# Mutating a helical minibinder against a cupin domain

The surface covered by the binder was a patch made mostly of loops, where aromatic side chains lay among charged and polar ones. It belonged to a cupin type-1 domain-containing protein from Bacteroidota, and the 82-residue minibinder met it with two helices.

Target sequence: MNATFEIYNLSDDGKIPNSKYPVIVYHRVFSLEGNQAADFLENRFAENGWSNAFRWRVYDYHHYHTNTHEVLGVYAGNAILQIGGPEGEKLEAQIGDVIVLPAGTGHISLSHSSDFAVVGAYPNAAEPDLIRIDDQRPEGVRETVDAVPVPDLDPIFADHASGVVQSWNERTGR

Starting binder: MSDDDDDEKEKELKILLEMIKDIFKWFEDKIKQFPEQAKEIKESDDLSDDEKEELIEKKKTSLIKRFERIFEQMVGDLEKVL

Co-folded model of the target and the binder:
């Protein structure tokens, strides 16, 4: 299968900080499904430094993590996700998709199939916090989000010259 | 045409049950890991005793809150299926 990808730039909207780094969505990363796909995703993510994995859905309220980036790999079903807050982009997520969410990125599941499931993982086994859109926006959240380091490797591709590492390092400046 | 809804709900319940099994396994593993994580914090040279206790409490609270959030969604999913 030939993987493709999309890049989404999402601005701070006052409620949801979002990130200077883009969201990256890879499509058709793999052709496996179900538990075999979930095993593949967990192993691939962990090999590339993205661990502390779980298997579940995406929450049905707008939320973000201030302290870590997150990758989601879709191993079953489909969903309509929204990223960047209530005015943000809607994504059709399906099996074979891998979605890389920089720290601060608002996300929600607007609707999903009964079998929708993802593997989620975090650089360096980070333990994510969770802020809901209705929570008070934390003081200093912009600085907190911006301070989360660019990971050494893309969660799917180990190459420093492409994917997350290339796109995000271009945004850190020098 | 009798019970298409019931057949679909049984399929959805089976899928949800498998996901519930996976997330409980994850939570079990997290509980088993917690004592070693707490020990590593207690053995830190960089933190005061108060800072160690605060960090351990924060990690405990974070784990419990994460389970609570997943459980809330699980309840909502069950209400739709049952």
């Amino acid at each position: 299968m030939n993987a493709t990808f999309e890049i989404y730039n999402l601005s701070d909207d006052g409620k949801i900080p979002n990130s200077k780094y883009p969201v990256i969505v890879y499509h058709r990363v793999f052709s496996l499904e179900g538990n075999q796909a979930a095993d593949f995703l967990e192993n691939r993510f962990a090999e590339n430094g993205w661990s502390n994995a779980f298997r579940w859905r995406v929450y049905d309220y707008h939320h973000y993590h201030t302290n870590t980036h997150e990758v989601l790999g879709v191993y079953a079903g489909n969903a309509i996700l929204q990223i960047g807050g209530p005015e943000g982009e809607k994504l059709e997520a399906q099996i074979g998709d891998v979605i890389v969410l920089p720290a601060g990125t608002g996300h929600i599941s607007l609707s999903h199939s009964s079998d929708f499931a993802v593997v989620g993982a975090y650089p360096n086994a980070a333990e994510p916090d969770l802020i809901r859109i209705d929570d008070q926006r934390p003081e200093g959240v912009r600085e907190t989000v911006d301070a989360v380091p660019v990971p050494d490797l893309d969660p799917i591709f180990a190459d420093h010259a492409s994917g997350v590492v290339q796109s995000w390092n271009e945004r850190t400046g020098r | 045409m009798s019970d298409d809804d019931d057949d679909e709900k049984e399929k959805e319940l089976k899928i949800l049950l498998e996901m519930i099994k996976d997330i409980f396994k994850w939570f079990e593993d997290k509980i088993k890991q917690f004592p070693e994580q707490a020990k590593e914090i207690k053995e830190s040279d960089d933190l005061s005793d108060d800072e160690k206790e605060e960090l351990i409490e924060k990690k405990k609270t974070s784990l419990i809150k994460r389970f609570e959030r997943i459980f809330e969604q699980m309840v909502g999913d069950l209400e739709k299926v049952l």

At the outset, the binder's Met19, Ile23, Ile70 and Met74 gathered around target Trp56, while its Lys30 and Asp77 formed salt bridges with target Glu127 and Arg57, respectively. Each variant was built on the best design so far, called the parent sequence. All structures and binding changes described here were predicted by computation, not observed in experiments.

## 1. Positions 4, 12 and 68

The first variant changed aspartate 4 to glutamate, glutamate 12 to lysine and glutamate 68 to lysine. Only Glu12 had made a steady contact, with target Ser114. With these mutations in place, predicted binding was weaker than for the parent sequence, which was kept. Lys12 lay against target Asp115, and binder Arg66 lost its hydrogen bond to target Tyr122, a possible contributor to the decline.

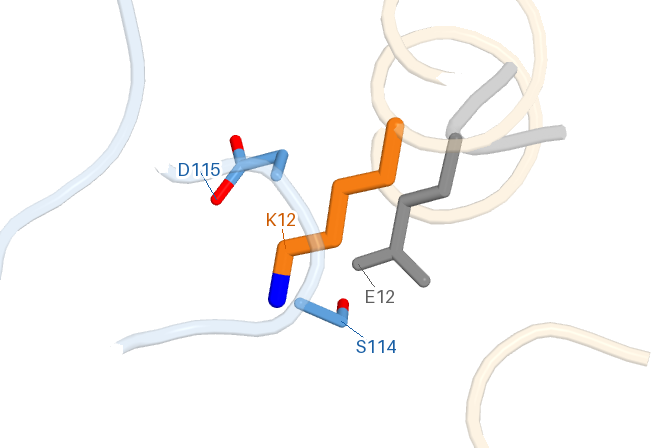
Glutamate 12 to lysine near target Ser114 and Asp115, with the old binder laid onto the new pose, the old side chain gray, the new one orange and target residues blue. Dashes in these pictures mark polar contacts in a single prediction; some don't hold up in repeat predictions, and the text doesn't count them.

## 2. Positions 12 and 77

Glutamate 12 to leucine was paired with aspartate 77 to glycine, replacing the partners of target Ser114 and Arg57. Computed binding strength seemed far lower than for the parent sequence, and no reliable complex emerged. Glycine cannot form the salt bridge and tends to destabilize helices, although Leu12 may have shared the blame.

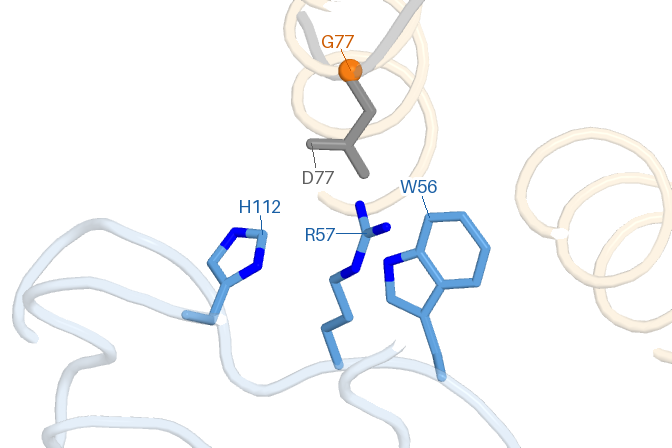
Aspartate 77 to glycine beside target Trp56, Arg57 and His112.

## 3. Positions 23 and 74

Isoleucine 23 to asparagine and methionine 74 to leucine altered two residues resting on target Trp56. In this variant, predicted recognition of the target was much poorer than in the parent sequence. The binder could not be placed with confidence, perhaps because a polar amide was a poor substitute for hydrocarbon beside the indole ring.

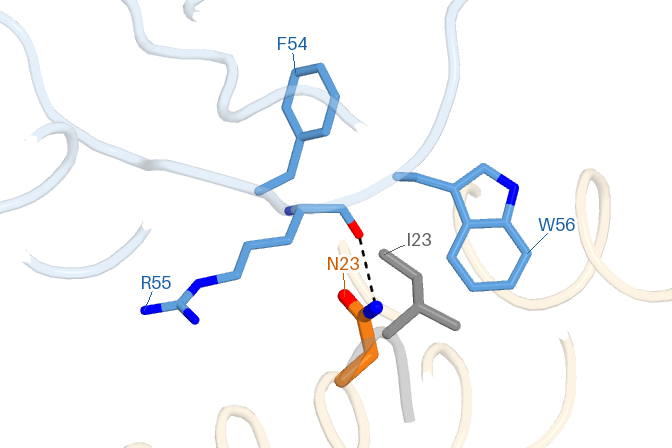
Isoleucine 23 to asparagine beside target Phe54, Arg55 and Trp56.

## 4. Positions 12, 22 and 74

This variant combined glutamate 12 to histidine, aspartate 22 to glutamine and methionine 74 to leucine. Glu12 had touched target Ser114 and Met74 target Trp56, while Asp22 had grazed target Asn35, Arg55 and Tyr75. Relative to the parent sequence, the mutations were predicted to disfavor complex formation.

His12 hydrogen-bonded to target Ser114, Gln22 met target Arg55 and Leu74 stayed on target Trp56, but binder Ile70 parted from target Tyr59. The new contacts may not have made up for altered hydrophobic packing.

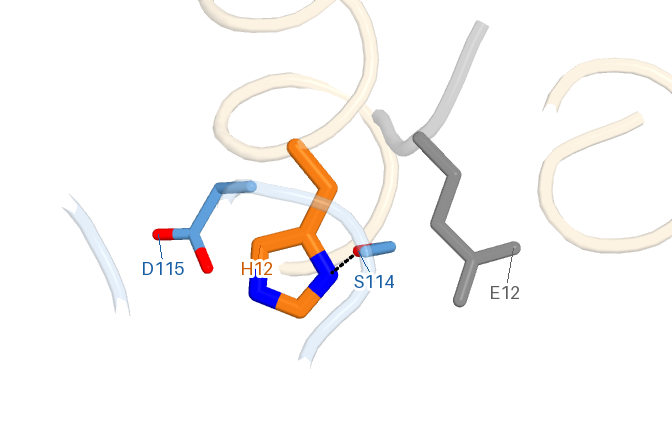
Glutamate 12 to histidine beside target Ser114 and Asp115.

## 5. Positions 30 and 66

Lysine 30 to glutamate came with arginine 66 to glutamine. Lys30 had made a hydrogen bond to target Asn52 and a salt bridge with target Glu127, and Arg66 had hydrogen-bonded to target Tyr122. Checked in silico, the pair looked like a major downgrade. No trustworthy pose was found, but a carboxylate facing target Glu127 could have turned attraction into repulsion.

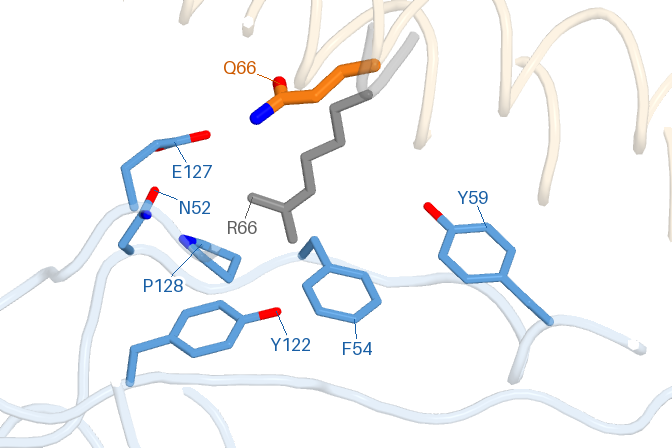
Arginine 66 to glutamine, laid onto the earlier design's pose, near target residues including Asn52, Tyr122 and Glu127.

## 6. Positions 15 and 77

Isoleucine 15 to glutamate and aspartate 77 to arginine replaced a contact with target Asp115 and the salt bridge with target Arg57. With both in place, modelled binding was far weaker, so the starting design remained the parent sequence. The binder's position was uncertain. Each mutation introduced a charge matching that of the old target partner, making repulsion a plausible cause.

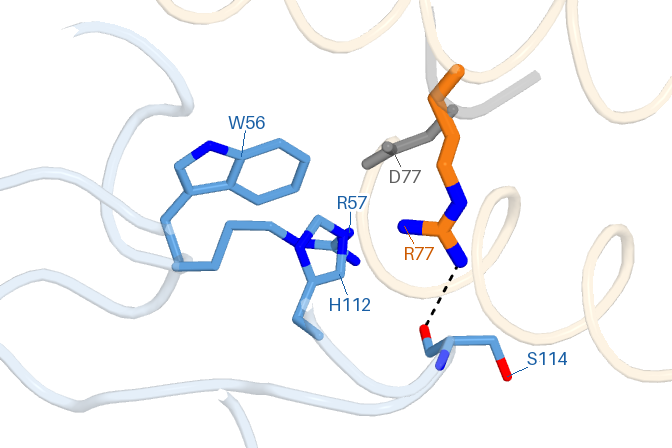
Aspartate 77 to arginine beside target Trp56, Arg57, His112 and Ser114.

## 7. Positions 59 and 69

Next came lysine 59 to isoleucine and arginine 69 to methionine. Lys59 had no lasting target contact, whereas Arg69 lay against target Tyr59 and Leu130. Predicted binding strength seemed higher than for the parent sequence, and both mutations were carried forward.

Met69 kept those partners and added target Tyr61 and Arg132, while Ile59 stayed off the interface. Binder Lys65 gained a salt bridge with target Asp135 and binder Asp77 a hydrogen bond to target His112, though binder Arg66 lost its bond to target Tyr122. Neutral methionine probably suited aromatic rings and a nearby positive charge better than arginine had, but neither mutation was tested alone.

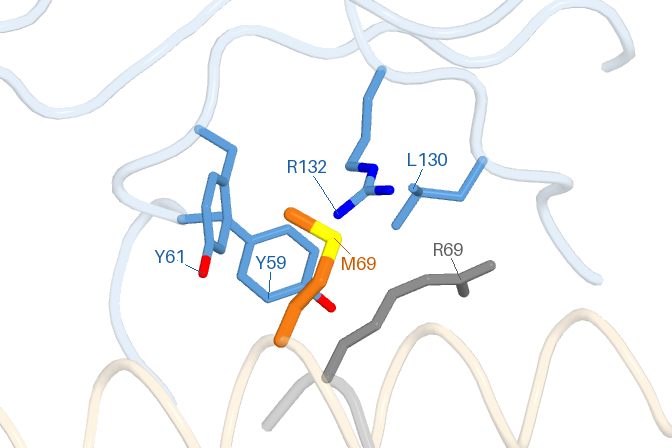
Arginine 69 to methionine among target Tyr59, Tyr61, Leu130 and Arg132.

## 8. Positions 12 and 73

Glutamate 12 to leucine, beside target Ser114, was combined with glutamine 73 to aspartate. Gln73 had hydrogen-bonded to the target's Trp56 and Val58 backbone and touched its Arg57 and Asp60. Computed recognition of the target was far poorer than in the parent sequence.

Asp73 still bonded to target Trp56, but it lost the backbone bond and sat near target Asp60, which probably repelled it. Leu12, which only brushed target Ser114, may also have contributed.

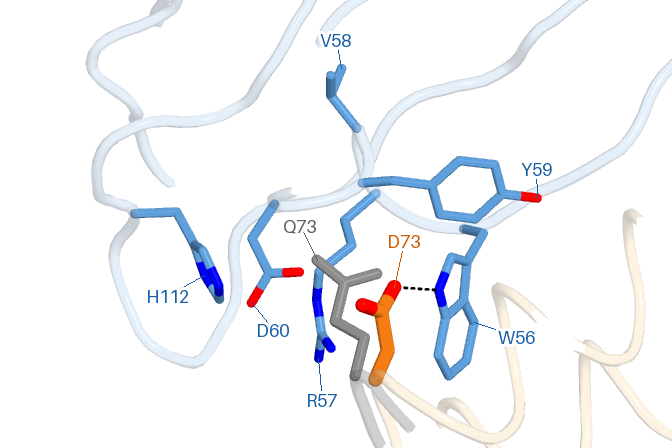
Glutamine 73 to aspartate beside target Trp56 through Asp60 and His112.

## 9. Positions 43, 68 and 73

Glutamate 43 to lysine and glutamate 68 to lysine, both outside the interface, accompanied glutamine 73 to methionine, at the residue bonded to target Trp56 and Val58. Relative to the parent sequence, the combination was predicted to strongly favor complex formation, and it became the new parent.

Met73 nestled against target Phe54, Trp56 and Tyr59, and the binder shifted. Its Leu16 reached target Trp56, its Ile15 target Ser114 and its Met19 target Asp115, while its Lys30 left target Asn52 and now paired with target Glu42. Aromatic packing may have outweighed the lost hydrogen bonds. Neither new lysine steadily touched the target, but their share of the gain was not separated out.

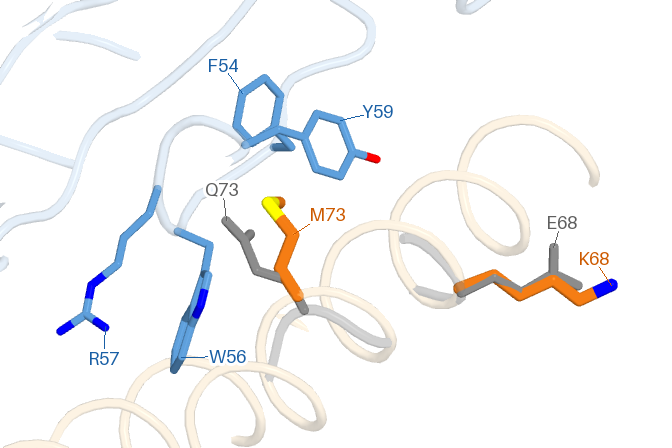
Glutamine 73 to methionine and glutamate 68 to lysine with target Phe54, Trp56, Arg57 and Tyr59, the old binder laid onto the new pose.

## 10. Positions 23 and 81

Isoleucine 23 to valine shortened a side chain touching target Arg55 and Trp56, and valine 81 to isoleucine lengthened one off the interface. In silico, the result looked like a wash, and the parent sequence stayed. Val23 lost target Arg55 but kept Trp56, which binder Ile20 now also reached. Unlike the earlier asparagine, valine presumably preserved enough hydrophobic surface.

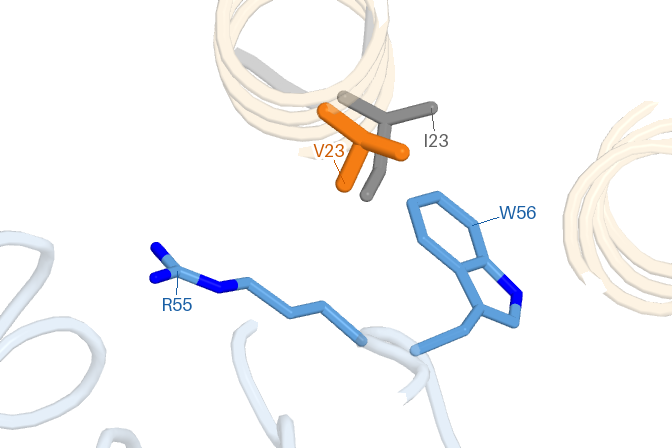
Isoleucine 23 to valine beside target Arg55 and Trp56.

## 11. Positions 12, 15 and 16

The mutations were glutamate 12 to glutamine, isoleucine 15 to alanine and leucine 16 to isoleucine. Glu12 had skimmed target Ser114, Ile15 had covered target Ser114 and Asp115, and Leu16 had met target Trp56. With all three in place, predicted binding was about the same as for the parent sequence. Ala15 kept both partners, and closer contact between Gln12 and target Ser114 may have offset the looser fit of Ile16.

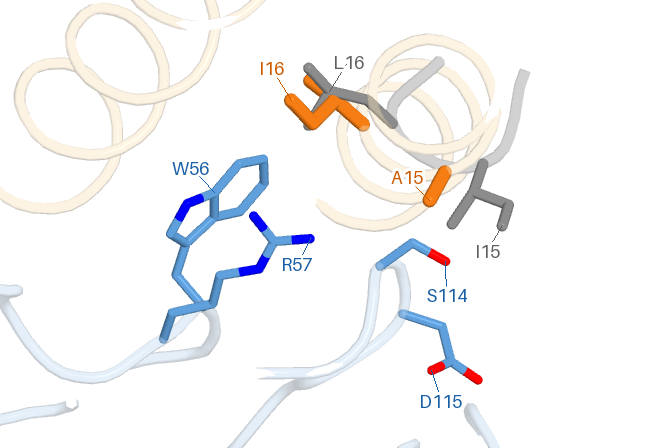
Isoleucine 15 to alanine and leucine 16 to isoleucine near target Trp56, Arg57, Ser114 and Asp115.

## 12. Positions 11, 20 and 25

This variant changed lysine 11 to glutamate, isoleucine 20 to alanine and lysine 25 to alanine. Only Ile20 had reached the target, lightly, at Trp56. Modelled binding strength seemed level with the parent sequence. Ala20 remained marginal and the other two stayed clear, suggesting that these side chains added little to the interface.

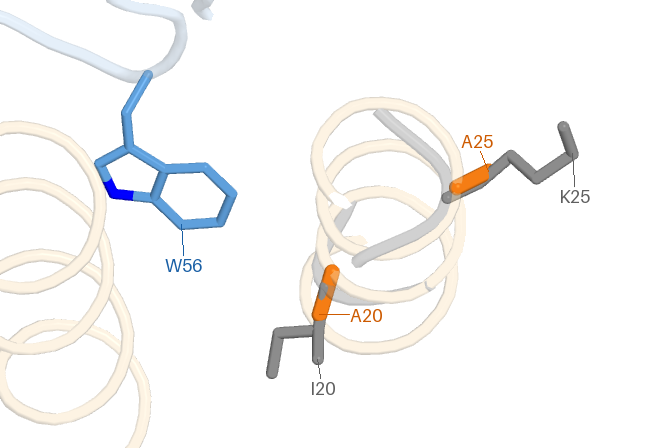
Isoleucine 20 to alanine and lysine 25 to alanine, with target Trp56.

## 13. Positions 22, 30 and 72

Aspartate 22 to glutamate joined lysine 30 to glutamate and glutamate 72 to glutamine. Asp22 had hydrogen-bonded to target Asn35, Lys30 had paired with target Glu42, and Glu72 had no steady partner. Predicted recognition was much poorer than in the parent sequence.

Glu22 preserved the hydrogen bond, but Glu30 faced the like charge of target Glu42, and binder Arg66 lost a salt bridge with target Glu127. As in variant 5, charge reversal at position 30 was a likely cause.

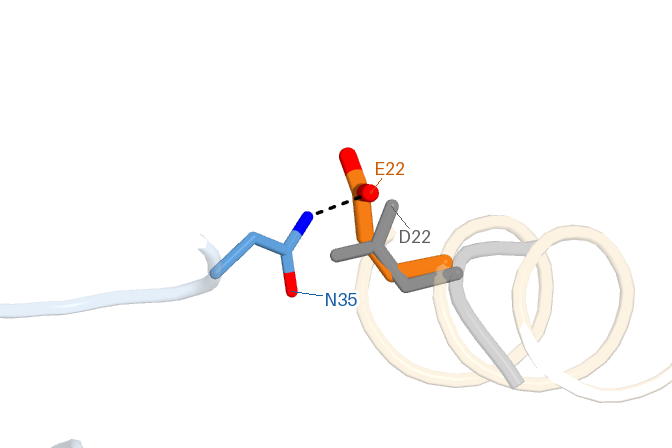
Aspartate 22 to glutamate beside target Asn35.

## 14. Positions 12, 23 and 76

Glutamate 12 to lysine and isoleucine 23 to valine were tried with glycine 76 to aspartate. Glu12 had grazed target Ser114, Ile23 had rested on target Arg55 and Trp56, and Gly76 had no regular contact. Relative to the parent sequence, computed complex formation seemed unaffected. Val23 again held target Trp56 alongside binder Ile20, which possibly compensated for the smaller side chain.

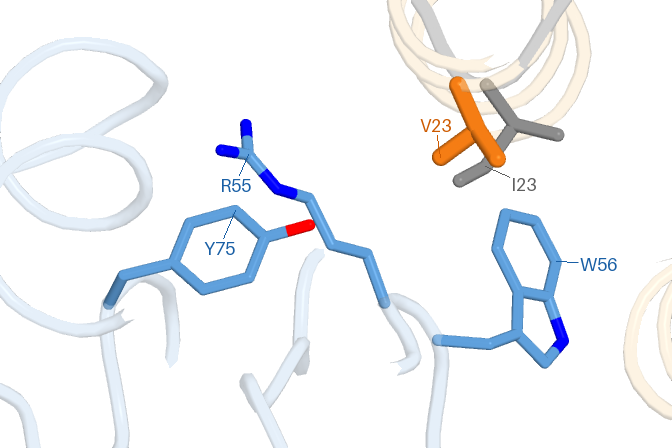
Isoleucine 23 to valine near target Arg55, Trp56 and Tyr75.

## 15. Positions 12 and 54

Glutamate 12 to lysine, at the fringe near target Ser114, was paired with glutamate 54 to alanine, off the interface. Checked computationally, the variant looked no better or worse than the parent sequence. Contacts were essentially unchanged, suggesting that charge at binder position 12 mattered little in this pose.

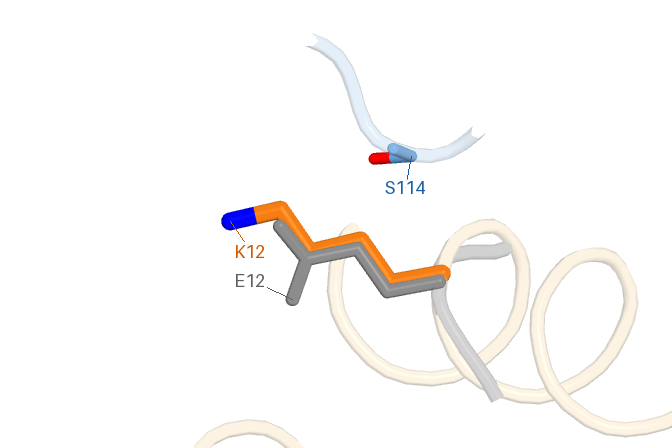
Glutamate 12 to lysine beside target Ser114.

## 16. Positions 21 and 35

Lysine 21 to glycine and proline 35 to glycine changed two first-helix residues without stable target contacts. With both in place, predicted binding roughly matched the parent sequence. Neither glycine engaged the target. Binder Met19 and Asp77 lost packing against target Arg57, and the contacts did not explain why this carried no evident cost.

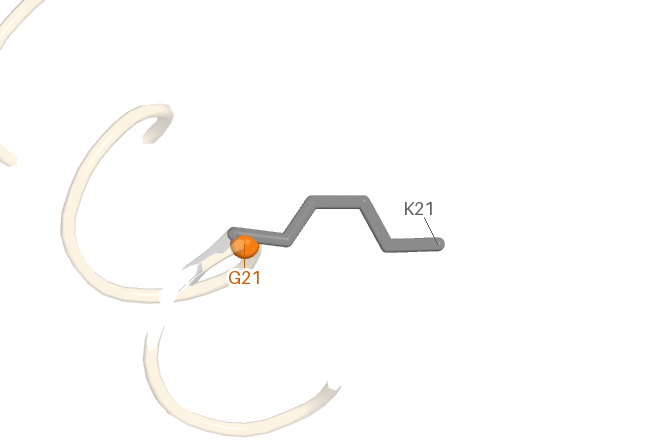
Lysine 21 to glycine, with no target residue near enough to draw.

## The resulting design and what the target favored

The best design was variant 9, predicted to bind far better than the start. It carried Ile59 and Met69 from variant 7, plus Lys43, Lys68 and Met73.

Final binder: MSDDDDDEKEKELKILLEMIKDIFKWFEDKIKQFPEQAKEIKKSDDLSDDEKEELIEKIKTSLIKRFKMIFEMMVGDLEKVL

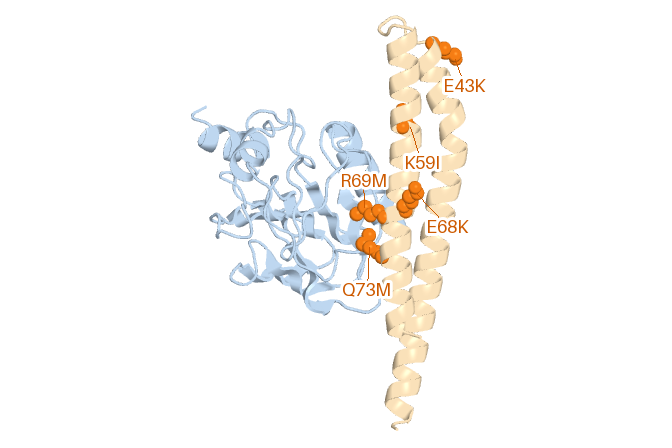
The whole final complex, with the target pale blue, the binder pale orange and side chains that differ from the start as orange spheres.

The predictions favored a hydrophobic center, with binder Leu16, Met19, Ile23, Ile70, Met73 and Met74 around target Trp56, and binder Trp26 and Met69 on target Phe54. Both improvements included a methionine replacing a polar or charged residue beside target aromatics, at positions 69 and 73. Smaller nonpolar residues were tolerated at 15 and 23.

Around that center, the predictions favored complementary charges: binder Lys30, Arg66 and Lys80 opposite target Glu42, Glu127 and Asp60, and binder Asp77 opposite target Arg57. Although mutations were always tested in groups, the results argued against acidic residues at binder positions 15, 30 and 73, asparagine at 23, leucine at 12 or 74, and giving up the carboxylate at 77.